# Reviewing a Minibinder Interface on an Adhesin Head GIN Domain

The target is the putative auto-transporter adhesin head GIN domain-containing protein from Bacteroidota.

Target sequence: MLKKIKTNSYLSMWIYLSLGMFILSACGPERMDDCFTPTGPEVEIERDISPFHSIELYNNINLVIEPGILPRLRLKGGKNLLSSIKTDVNDSTLTLRNLASCNWVRDYRRELTVYVTAPVLRSIRYEGSGDLTMPEQLKFDSLNVNVLGGGGSFHLNINTERLGLFLHYGTVDFNIKGKAVITSVFANSYGPFYCNDLTSNIVYIRNSGTNDCYVSARHILEVEITSVGNIYYTGDPYQLKSNITGSGKLIKTD

Starting binder, a 63-residue minibinder and the first baseline: MKISELSDDELIEFLIEEGILLPPDDPDDYAFYSSAFVSIFKSSSNPEALLEMLKEAIKEYKE

Predicted starting complex, target first:
Amino acid sequence: MLKKIKTNSYLSMWIYLSLGMFILSACGPERMDDCFTPTGPEVEIERDISPFHSIELYNNINLVIEPGILPRLRLKGGKNLLSSIKTDVNDSTLTLRNLASCNWVRDYRRELTVYVTAPVLRSIRYEGSGDLTMPEQLKFDSLNVNVLGGGGSFHLNINTERLGLFLHYGTVDFNIKGKAVITSVFANSYGPFYCNDLTSNIVYIRNSGTNDCYVSARHILEVEITSVGNIYYTGDPYQLKSNITGSGKLIKTD
Amino acid sequence: MKISELSDDELIEFLIEEGILLPPDDPDDYAFYSSAFVSIFKSSSNPEALLEMLKEAIKEYKE
């Protein structure tokens, strides 16, 4: 008993102490999380990208779409942030994603902006928190914008044949100006649609959301309201149809 | 044949063939557009004039 207790006690203690010191040594600085690394000085870099006609935008990335005849992409932000930004083109789709492991911990005030030239654009899919901006009017034959979640502010300046704005879920606010032949709006969540300065020949709009929609229709306005959000319109359409099953109102503002 | 005599499915096919409805790849977007165009044309008192107006507007956009 004494021999067993003495031998096991001393040997086990030294083994555990040695093993513990070994484990602590293995946790070196090379395993530091990107969350604790400073973002670095603000820089702007250009990346080569293949032609695309669709964009998927994720995370806290601001997107600016500029006019041009060749696909181009620039990133502006803290030097150490840019290495985590995915800008791949697959199946004619540009995916913008932040792969950093702790995006939710980083300070909101550290801006990250991607500037793209999109000679052709048909689709934007969004599930992020950054802003989407078109500082100059862009011409696309057909553009569908699908918001699947998140929030940010969209400022689109567009001349198009067909525009679709689809807020499936989230708080994104849509601020749209320009002109379209046909504009379709599906408002199914919390974000408002400020489309007064978008002149459309035909507007089809369903407001199943909790916030208000503002539209302008020259010839045809067709409206569904299934929830509490209102629809405000301008223009004198010669064909006006409304189906109101919610408490929201259709209101002419001119 | 008169537009007003088309079924919903026949009207959708006709509008695609005329280049008025451009089917998107997303099936939910397609369903929304199809429903919208059927409602707009079935509500019109003169769907042939509506078709003409849309063709003229698309022509003006392309010029």

Every structure and every effect on binding described here is computed from models; none has been tested at the bench.

## The polar edge of helix 2 and the face of helix 3

The first variant puts arginine in place of Ser39 and leucine in place of Ala57. In the baseline, Ser39 sits on helix 2 of the binder and hydrogen-bonds to the target's Glu222 and Lys241. Ala57, on helix 3, rests against the target's Val181.

Here is the call for the pair: predicted binding is down, by a large margin. The baseline stays as it was. Arg39 does form modelled salt bridges with the target's Glu222 and Glu224, and Leu57 reaches Asn201 as well as Val181. Binder Tyr33 loses its contact with the target's Phe166, and Ile40 loses Tyr204. The new contacts look favorable on paper, so they do not explain the drop, and the two edits cannot be told apart.

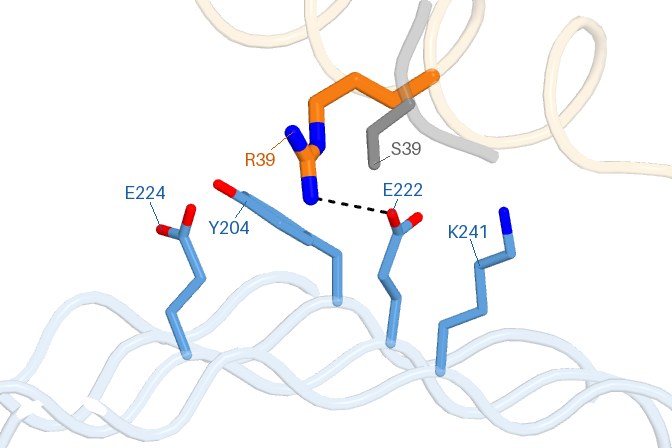
Arginine in place of Ser39 on the binder (orange, with the old serine in gray), near target residues Tyr204, Glu222, Glu224 and Lys241 (blue). Each close-up shows one of several predicted models, with close polar atoms joined by dashes; the discussion ignores those that don't recur across predictions.

The next variant has tryptophan in place of Leu50. Leu50 is on helix 3 and lies against the target's Ile220.

Entry type: variant. Change: tryptophan in place of Leu50. Verdict: strongly destabilizing for predicted binding. The baseline is kept. Trp50 still meets Ile220 and adds Ile202, while the neighboring binder residue Met53 trades Ile202 for Tyr238. The number of neighbors is not the problem; the bulk of the indole may simply be too much for this spot.

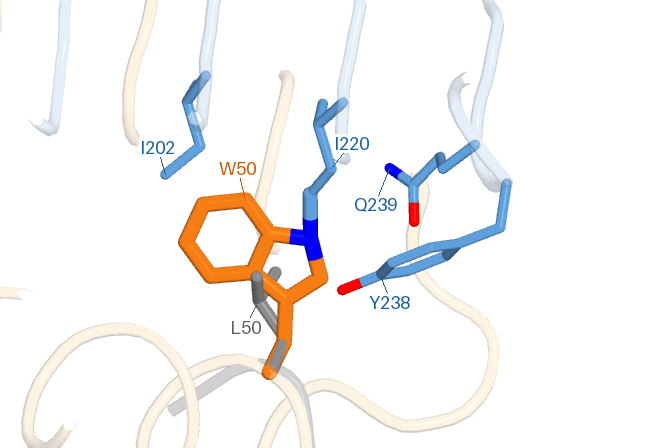
Tryptophan in place of Leu50, beside target residues Ile202, Ile220, Tyr238 and Gln239.

## The loop, the core of helix 2 and its neighbors

This variant pairs glutamine in place of Leu22 with isoleucine in place of Met53. Leu22 is in the binder's loop, against the target's Arg162. Met53 is on helix 3, touching the target's Ile202 and His219.

It seems that this pair, when placed in the baseline, is highly unfavorable to predicted binding. Neither edit is carried forward. Gln22 keeps its contact with Arg162. Ile53 keeps His219 and picks up Tyr238 but no longer meets Ile202. That lost apolar contact may contribute, though the share of each edit is unknown.

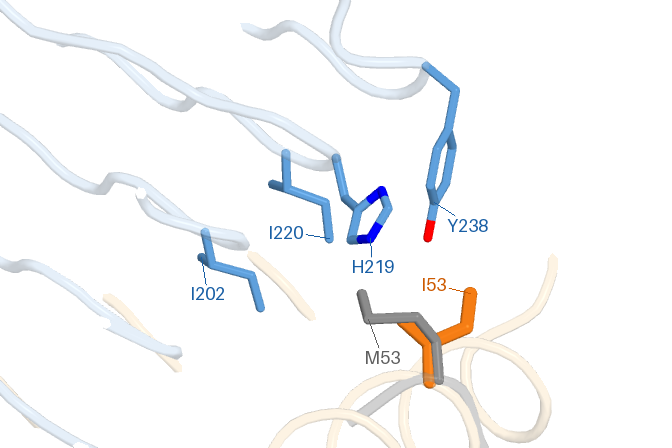
Isoleucine in place of Met53, with target residues Ile202, His219, Ile220 and Tyr238.

Two helix 2 residues change together next: tyrosine in place of Phe32 and lysine in place of Phe37. Phe32 is surrounded by the target's Phe166, Ser184, Val185, Phe186, Tyr204 and Arg206. Phe37 lies against the target's Ile182.

Tyr32 with Lys37 in the binder: likely a much poorer binder than the baseline, by prediction, so both phenylalanines stay. The model gives no reliable placement for the altered complex, and so no new contacts can be read from it. A charged lysine facing apolar Ile182 is a plausible liability, but the hydroxyl added at position 32 could matter too.

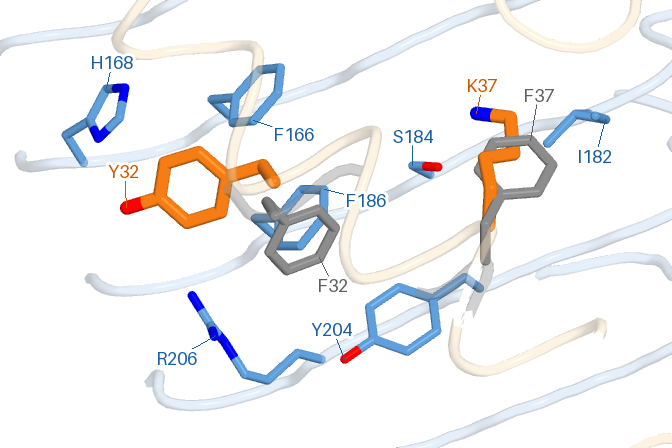
Tyrosine in place of Phe32 and lysine in place of Phe37, near target residues Phe166, His168, Ile182, Ser184, Phe186, Tyr204 and Arg206.

The loop comes up again, now with phenylalanine in place of Leu22 as the only edit. As before, Leu22 sits against the target's Arg162.

Assessed on its own, Phe22 gives a binder that is predicted to underperform the baseline. Leu22 is retained. The phenylalanine meets the same Arg162 and no other recorded contact changes, so the contacts offer no explanation. The larger ring may fit less well here, but that is only a guess.

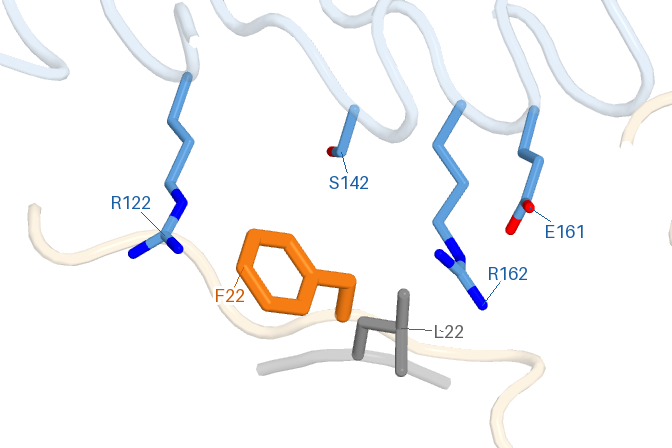
Phenylalanine in place of Leu22, with target residues Arg122, Ser142, Glu161 and Arg162.

The following variant combines leucine in place of Ile40 with threonine in place of Ile58. Ile40, on helix 2, contacts the target's Tyr204, Ile220 and Glu222, and its backbone hydrogen-bonds to Glu222 and Gln239. Ile58, on helix 3, only grazes the target's Glu161, Arg162 and Val181.

Here is the call for Leu40 with Thr58: predicted binding is sharply down. The baseline does not change. The modelled complex is too uncertain to assign contacts to either new residue. Leucine is as apolar as isoleucine, so a difference in side-chain shape may matter at position 40, but the threonine edit could equally be responsible.

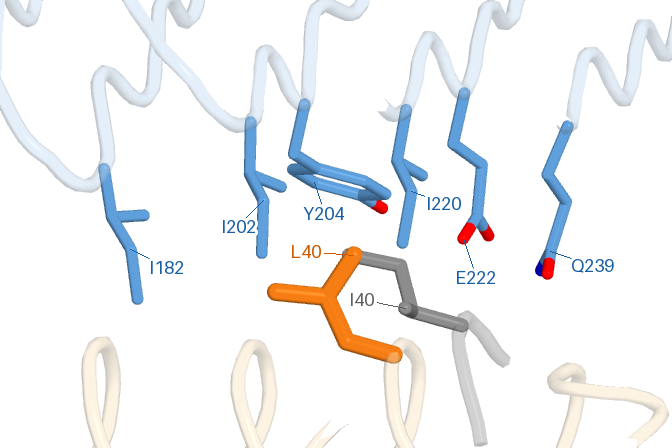
Leucine in place of Ile40, near target residues Ile182, Ile202, Tyr204, Ile220, Glu222 and Gln239.

## Position 36 and the Tyr61 corner

Here a single edit puts glycine in place of Ala36. Ala36 is on helix 2, with its small side chain against the target's Tyr204.

Entry type: variant. Change: glycine in place of Ala36. Verdict: stabilizing for predicted binding. Gly36 is carried forward into a new baseline. The glycine makes only slight contact with Tyr204, and binder Ile40 also gives up its contact there, while Ser43 gains a hydrogen bond to the target's Glu222. Removing a side chain may relieve crowding against the Tyr204 ring.

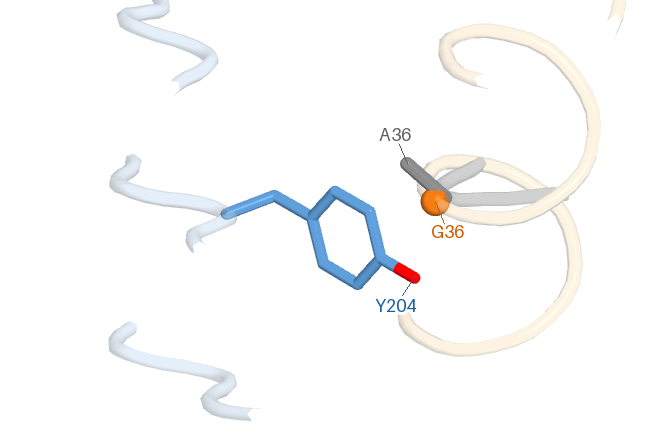
Glycine in place of Ala36, facing target residue Tyr204.

With Gly36 in place, the next variant has valine in place of Ser43 and glutamate in place of Tyr61. Ser43, on helix 2, hydrogen-bonds to the target's Glu222 and Lys241. Tyr61, near the end of helix 3, contacts the target's Lys139, Asp141, Asn159, Thr160 and Glu161. Its side chain hydrogen-bonds to Asp141 and to the backbone of Phe140 and Asp141, and its own backbone bonds to Lys139.

It seems that Val43 with Glu61, when placed in the baseline, is highly unfavorable to predicted binding. Both original residues remain. No dependable pose emerges for the variant. Glu61 would bring negative charge close to the target's Asp141 and Glu161, a likely source of repulsion, while Val43 cannot hydrogen-bond through its side chain.

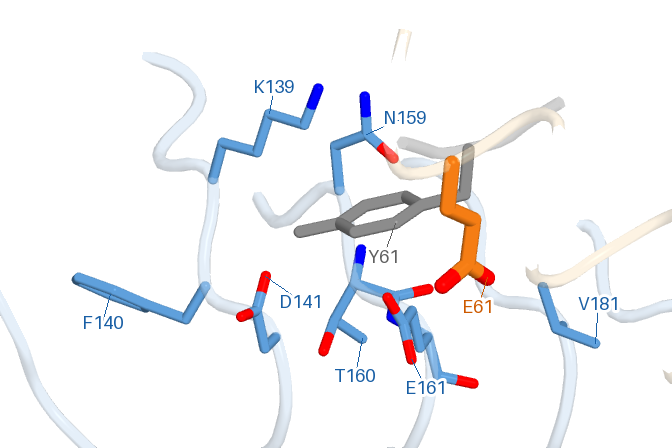
Glutamate in place of Tyr61, laid onto the earlier design's pose, with target residues Lys139, Phe140, Asp141, Asn159, Thr160, Glu161 and Val181.

Another pair follows on helix 2: serine in place of Tyr33 and tyrosine in place of Gly36. Tyr33 hydrogen-bonds to the target's Asn144 and to the backbone of Gly164, and lies against Asn144, Phe166 and Ser184. Gly36 just skims Tyr204.

Ser33 with Tyr36 in the binder: likely a much poorer binder than the baseline, by prediction. Tyr33 and Gly36 are kept. Ser33 holds no steady contact with the target, whereas Tyr36 lies against Tyr204. The whole pose shifts, and binder Gly19, Asp26 and Asp29 lose their bonds to the target's Arg162, Arg125 and Asn146. Serine is probably too small to replace the tyrosine, but the bulk at position 36 may also play a part.

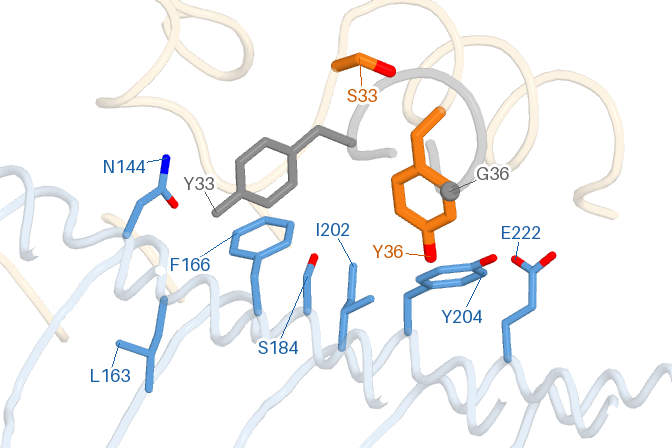
Serine in place of Tyr33 and tyrosine in place of Gly36, near target residues Asn144, Leu163, Phe166, Ser184, Ile202, Tyr204 and Glu222.

Both positions return in a variant with valine in place of Gly36 and asparagine in place of Tyr61. The baseline's Gly36 still has little contact with Tyr204, and Tyr61 still has its full set of contacts around Lys139 to Asp141 and Asn159 to Glu161.

Assessed together, Val36 and Asn61 give a binder that is predicted to underperform the baseline. Neither edit is adopted. Val36 lies against Tyr204. Asn61 hydrogen-bonds to Asn159 and to the backbone of Thr160, and touches Glu161, but loses the contacts with Lys139 and Asp141 side chains. A small polar side chain probably cannot cover the surface that the aromatic ring does, though Val36 may share the blame.

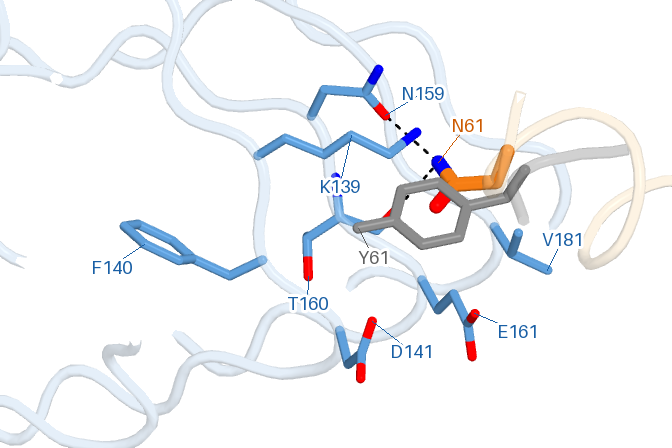
Asparagine in place of Tyr61, with target residues Lys139, Phe140, Asp141, Asn159, Thr160, Glu161 and Val181.

## Ser39, Phe32 and Ile40 along helix 2

Now alanine stands in place of Ser39 as a lone edit. Ser39 hydrogen-bonds to the target's Glu222 and Lys241.

Here is the call for Ala39: predicted binding is flat. The serine stays in the baseline. Ala39 merely rests against Glu222, and binder Ser43 loses its hydrogen bond to Lys241 as well. The serine's hydrogen bonds therefore seem to add little, perhaps because water can satisfy the same polar groups.

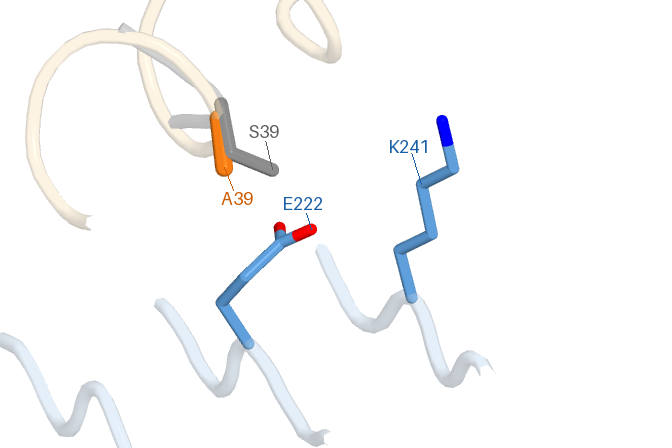
Alanine in place of Ser39, near target residues Glu222 and Lys241.

The next single edit is methionine in place of Phe32, the helix 2 residue surrounded by the target's Phe166, Ser184, Val185, Phe186, Tyr204 and Arg206.

Entry type: variant. Change: methionine in place of Phe32. Verdict: destabilizing for predicted binding. Phe32 is retained. Met32 keeps only Phe186 and Arg206, and binder Tyr33 loses its hydrogen bonds to Asn144 and the backbone of Gly164. Methionine is apolar but lacks the flat aromatic ring, which is probably what suits this group of neighbors.

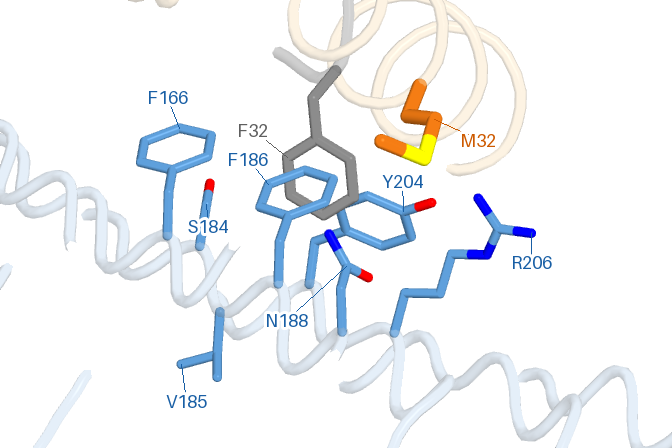
Methionine in place of Phe32, with target residues Phe166, Ser184, Val185, Phe186, Asn188, Tyr204 and Arg206.

A paired variant then places aspartate in place of Ile40 and lysine in place of Met53. In the current baseline, Ile40 contacts the target's Ile220 and Glu222, with a backbone hydrogen bond to Gln239. Met53 touches Ile202 and His219.

It seems that Asp40 with Lys53, when placed in the baseline, is highly unfavorable to predicted binding. Ile40 and Met53 stay. The model finds no trustworthy arrangement for the pair. Both edits put charge where apolar side chains meet isoleucines, and Asp40 would also sit near the negative Glu222, so either could be costly.

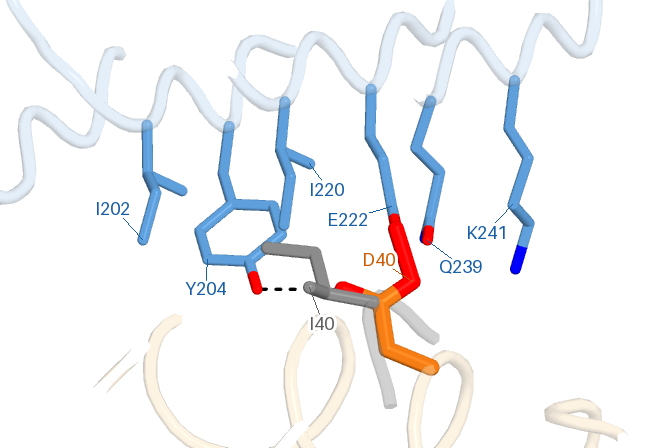
Aspartate in place of Ile40, near target residues Ile202, Tyr204, Ile220, Glu222, Gln239 and Lys241.

## The two ends of the interface

This variant has isoleucine in place of Asp29 and phenylalanine in place of Tyr61. Asp29, on helix 2, hydrogen-bonds to the target's Asn146 and contacts Phe166. Tyr61 makes the contacts and hydrogen bonds already described at its corner.

Ile29 with Phe61 in the binder: likely a better binder than the baseline, by prediction. Both edits are carried forward. Ile29 lies against Asn146 and Phe166. Phe61 loses the tyrosine's side-chain hydrogen bonds but still covers Lys139, Asn159, Thr160 and Glu161, and binder Lys62 gains a salt bridge with Glu161. An apolar residue next to Phe166 is a sensible match, but the gain belongs to the pair.

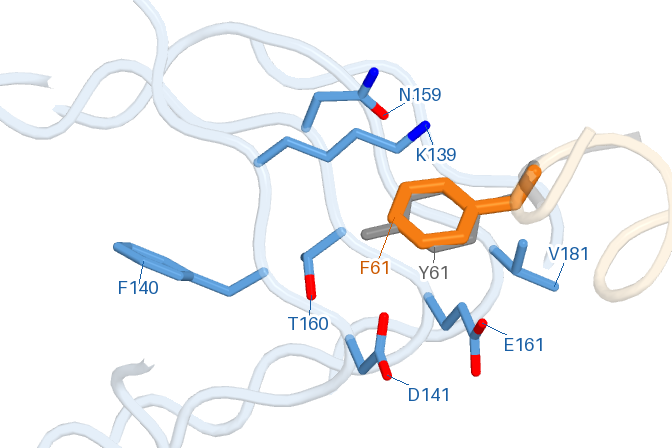
Phenylalanine in place of Tyr61, with target residues Lys139, Phe140, Asp141, Asn159, Thr160, Glu161 and Val181.

On that new baseline, the next variant has glycine in place of Leu50 and tryptophan in place of Phe61. Leu50 lies against the target's Ile220, and Phe61 covers Lys139, Asn159, Thr160 and Glu161.

Assessed together, Gly50 and Trp61 give a binder that is predicted to outperform the baseline. Both are adopted. Trp61 touches Lys139, Phe140, Asp141, Thr160, Glu161 and Val181, and hydrogen-bonds to Asn159. Gly50 has only a faint contact with Tyr238, while binder Met53 now reaches Ile220. The wider aromatic surface at position 61 probably helps, but the contribution of Gly50 is not isolated.

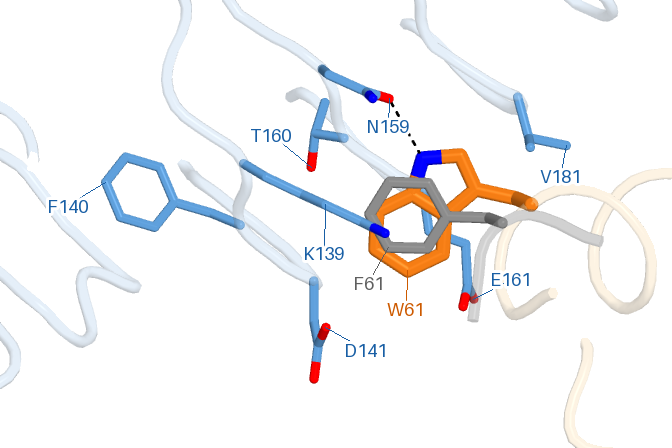
Tryptophan in place of Phe61, with target residues Lys139, Phe140, Asp141, Asn159, Thr160, Glu161 and Val181.

The next pair is tryptophan in place of Ile20 and valine in place of Tyr33. Ile20, in the loop, makes a backbone hydrogen bond to the target's Arg162. Tyr33 hydrogen-bonds to Asn144 and lies against Asn144, Gly164, Phe166 and Ser184.

Here is the call for Trp20 with Val33: predicted binding is down, again by a large margin. The baseline stands. Trp20 keeps the backbone bond, but Val33 only brushes Phe166 and Ser184 and loses Asn144. Valine has neither the ring nor the hydroxyl of tyrosine, a likely cause, although Trp20 changes at the same time.

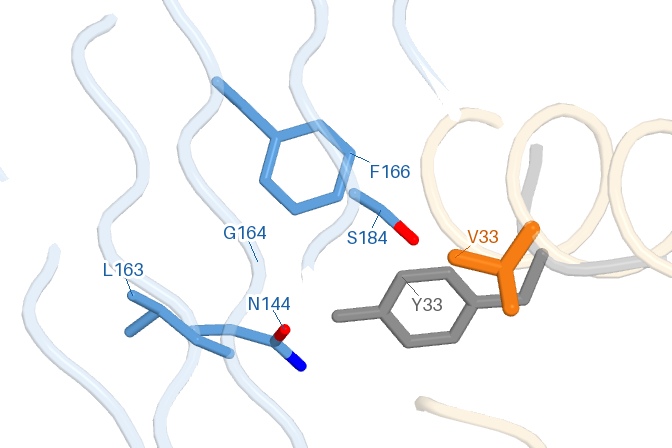
Valine in place of Tyr33, near target residues Asn144, Leu163, Gly164, Phe166 and Ser184.

## The design that stands at the end

The overall best is the baseline carrying Ile29, Gly36, Gly50 and Trp61. It is predicted to bind far better than the starting design.

Final binder: MKISELSDDELIEFLIEEGILLPPDDPDIYAFYSSGFVSIFKSSSNPEAGLEMLKEAIKEWKE

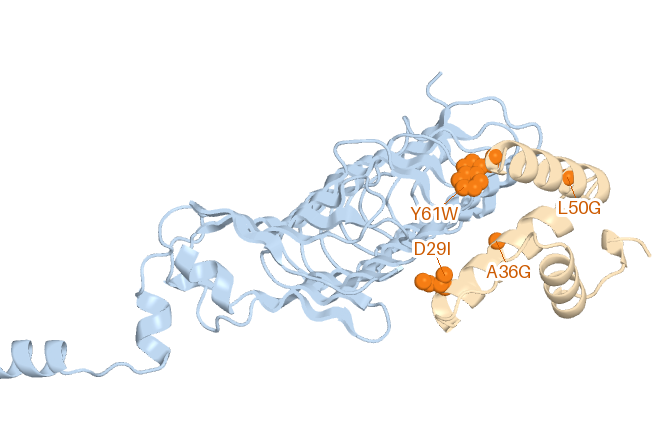
The whole final complex, with the target in pale blue, the binder in pale orange and the side chains that differ from the start as orange spheres.

## What this target wants from a binder

The predictions favor an aromatic center on helix 2. Phe32 meets the target's Phe166, Phe186 and Tyr204, and methionine alone is predicted to be worse there. Tyr33 seems to need both its ring and its hydroxyl, since serine and valine each appear in much poorer variants, though always with a partner edit. Next to them, position 36 favors glycine: removing the alanine side chain helps by itself, and both larger replacements appear in losing pairs.

At the far end of helix 3, position 61 favors a broad aromatic residue. Phenylalanine and tryptophan appear in improved pairs, glutamate and asparagine in weakened ones. Charge is best avoided beside the target's Asp141 and Glu161, and apolar Ile29 appears to suit the surface near Phe166.

Apolar side chains also look right at positions 37, 40 and 53, which face the target's isoleucines; every charged replacement there falls in a much poorer pair. Position 50 does not welcome tryptophan, and glycine is tolerated in an improved pair. In the loop, Leu22 is better left alone, as phenylalanine by itself is predicted to be worse.

The polar edge near Glu222 and Lys241 deserves less effort. Ser39 can become alanine with little predicted change, and the salt bridges modelled for arginine there do not rescue its variant.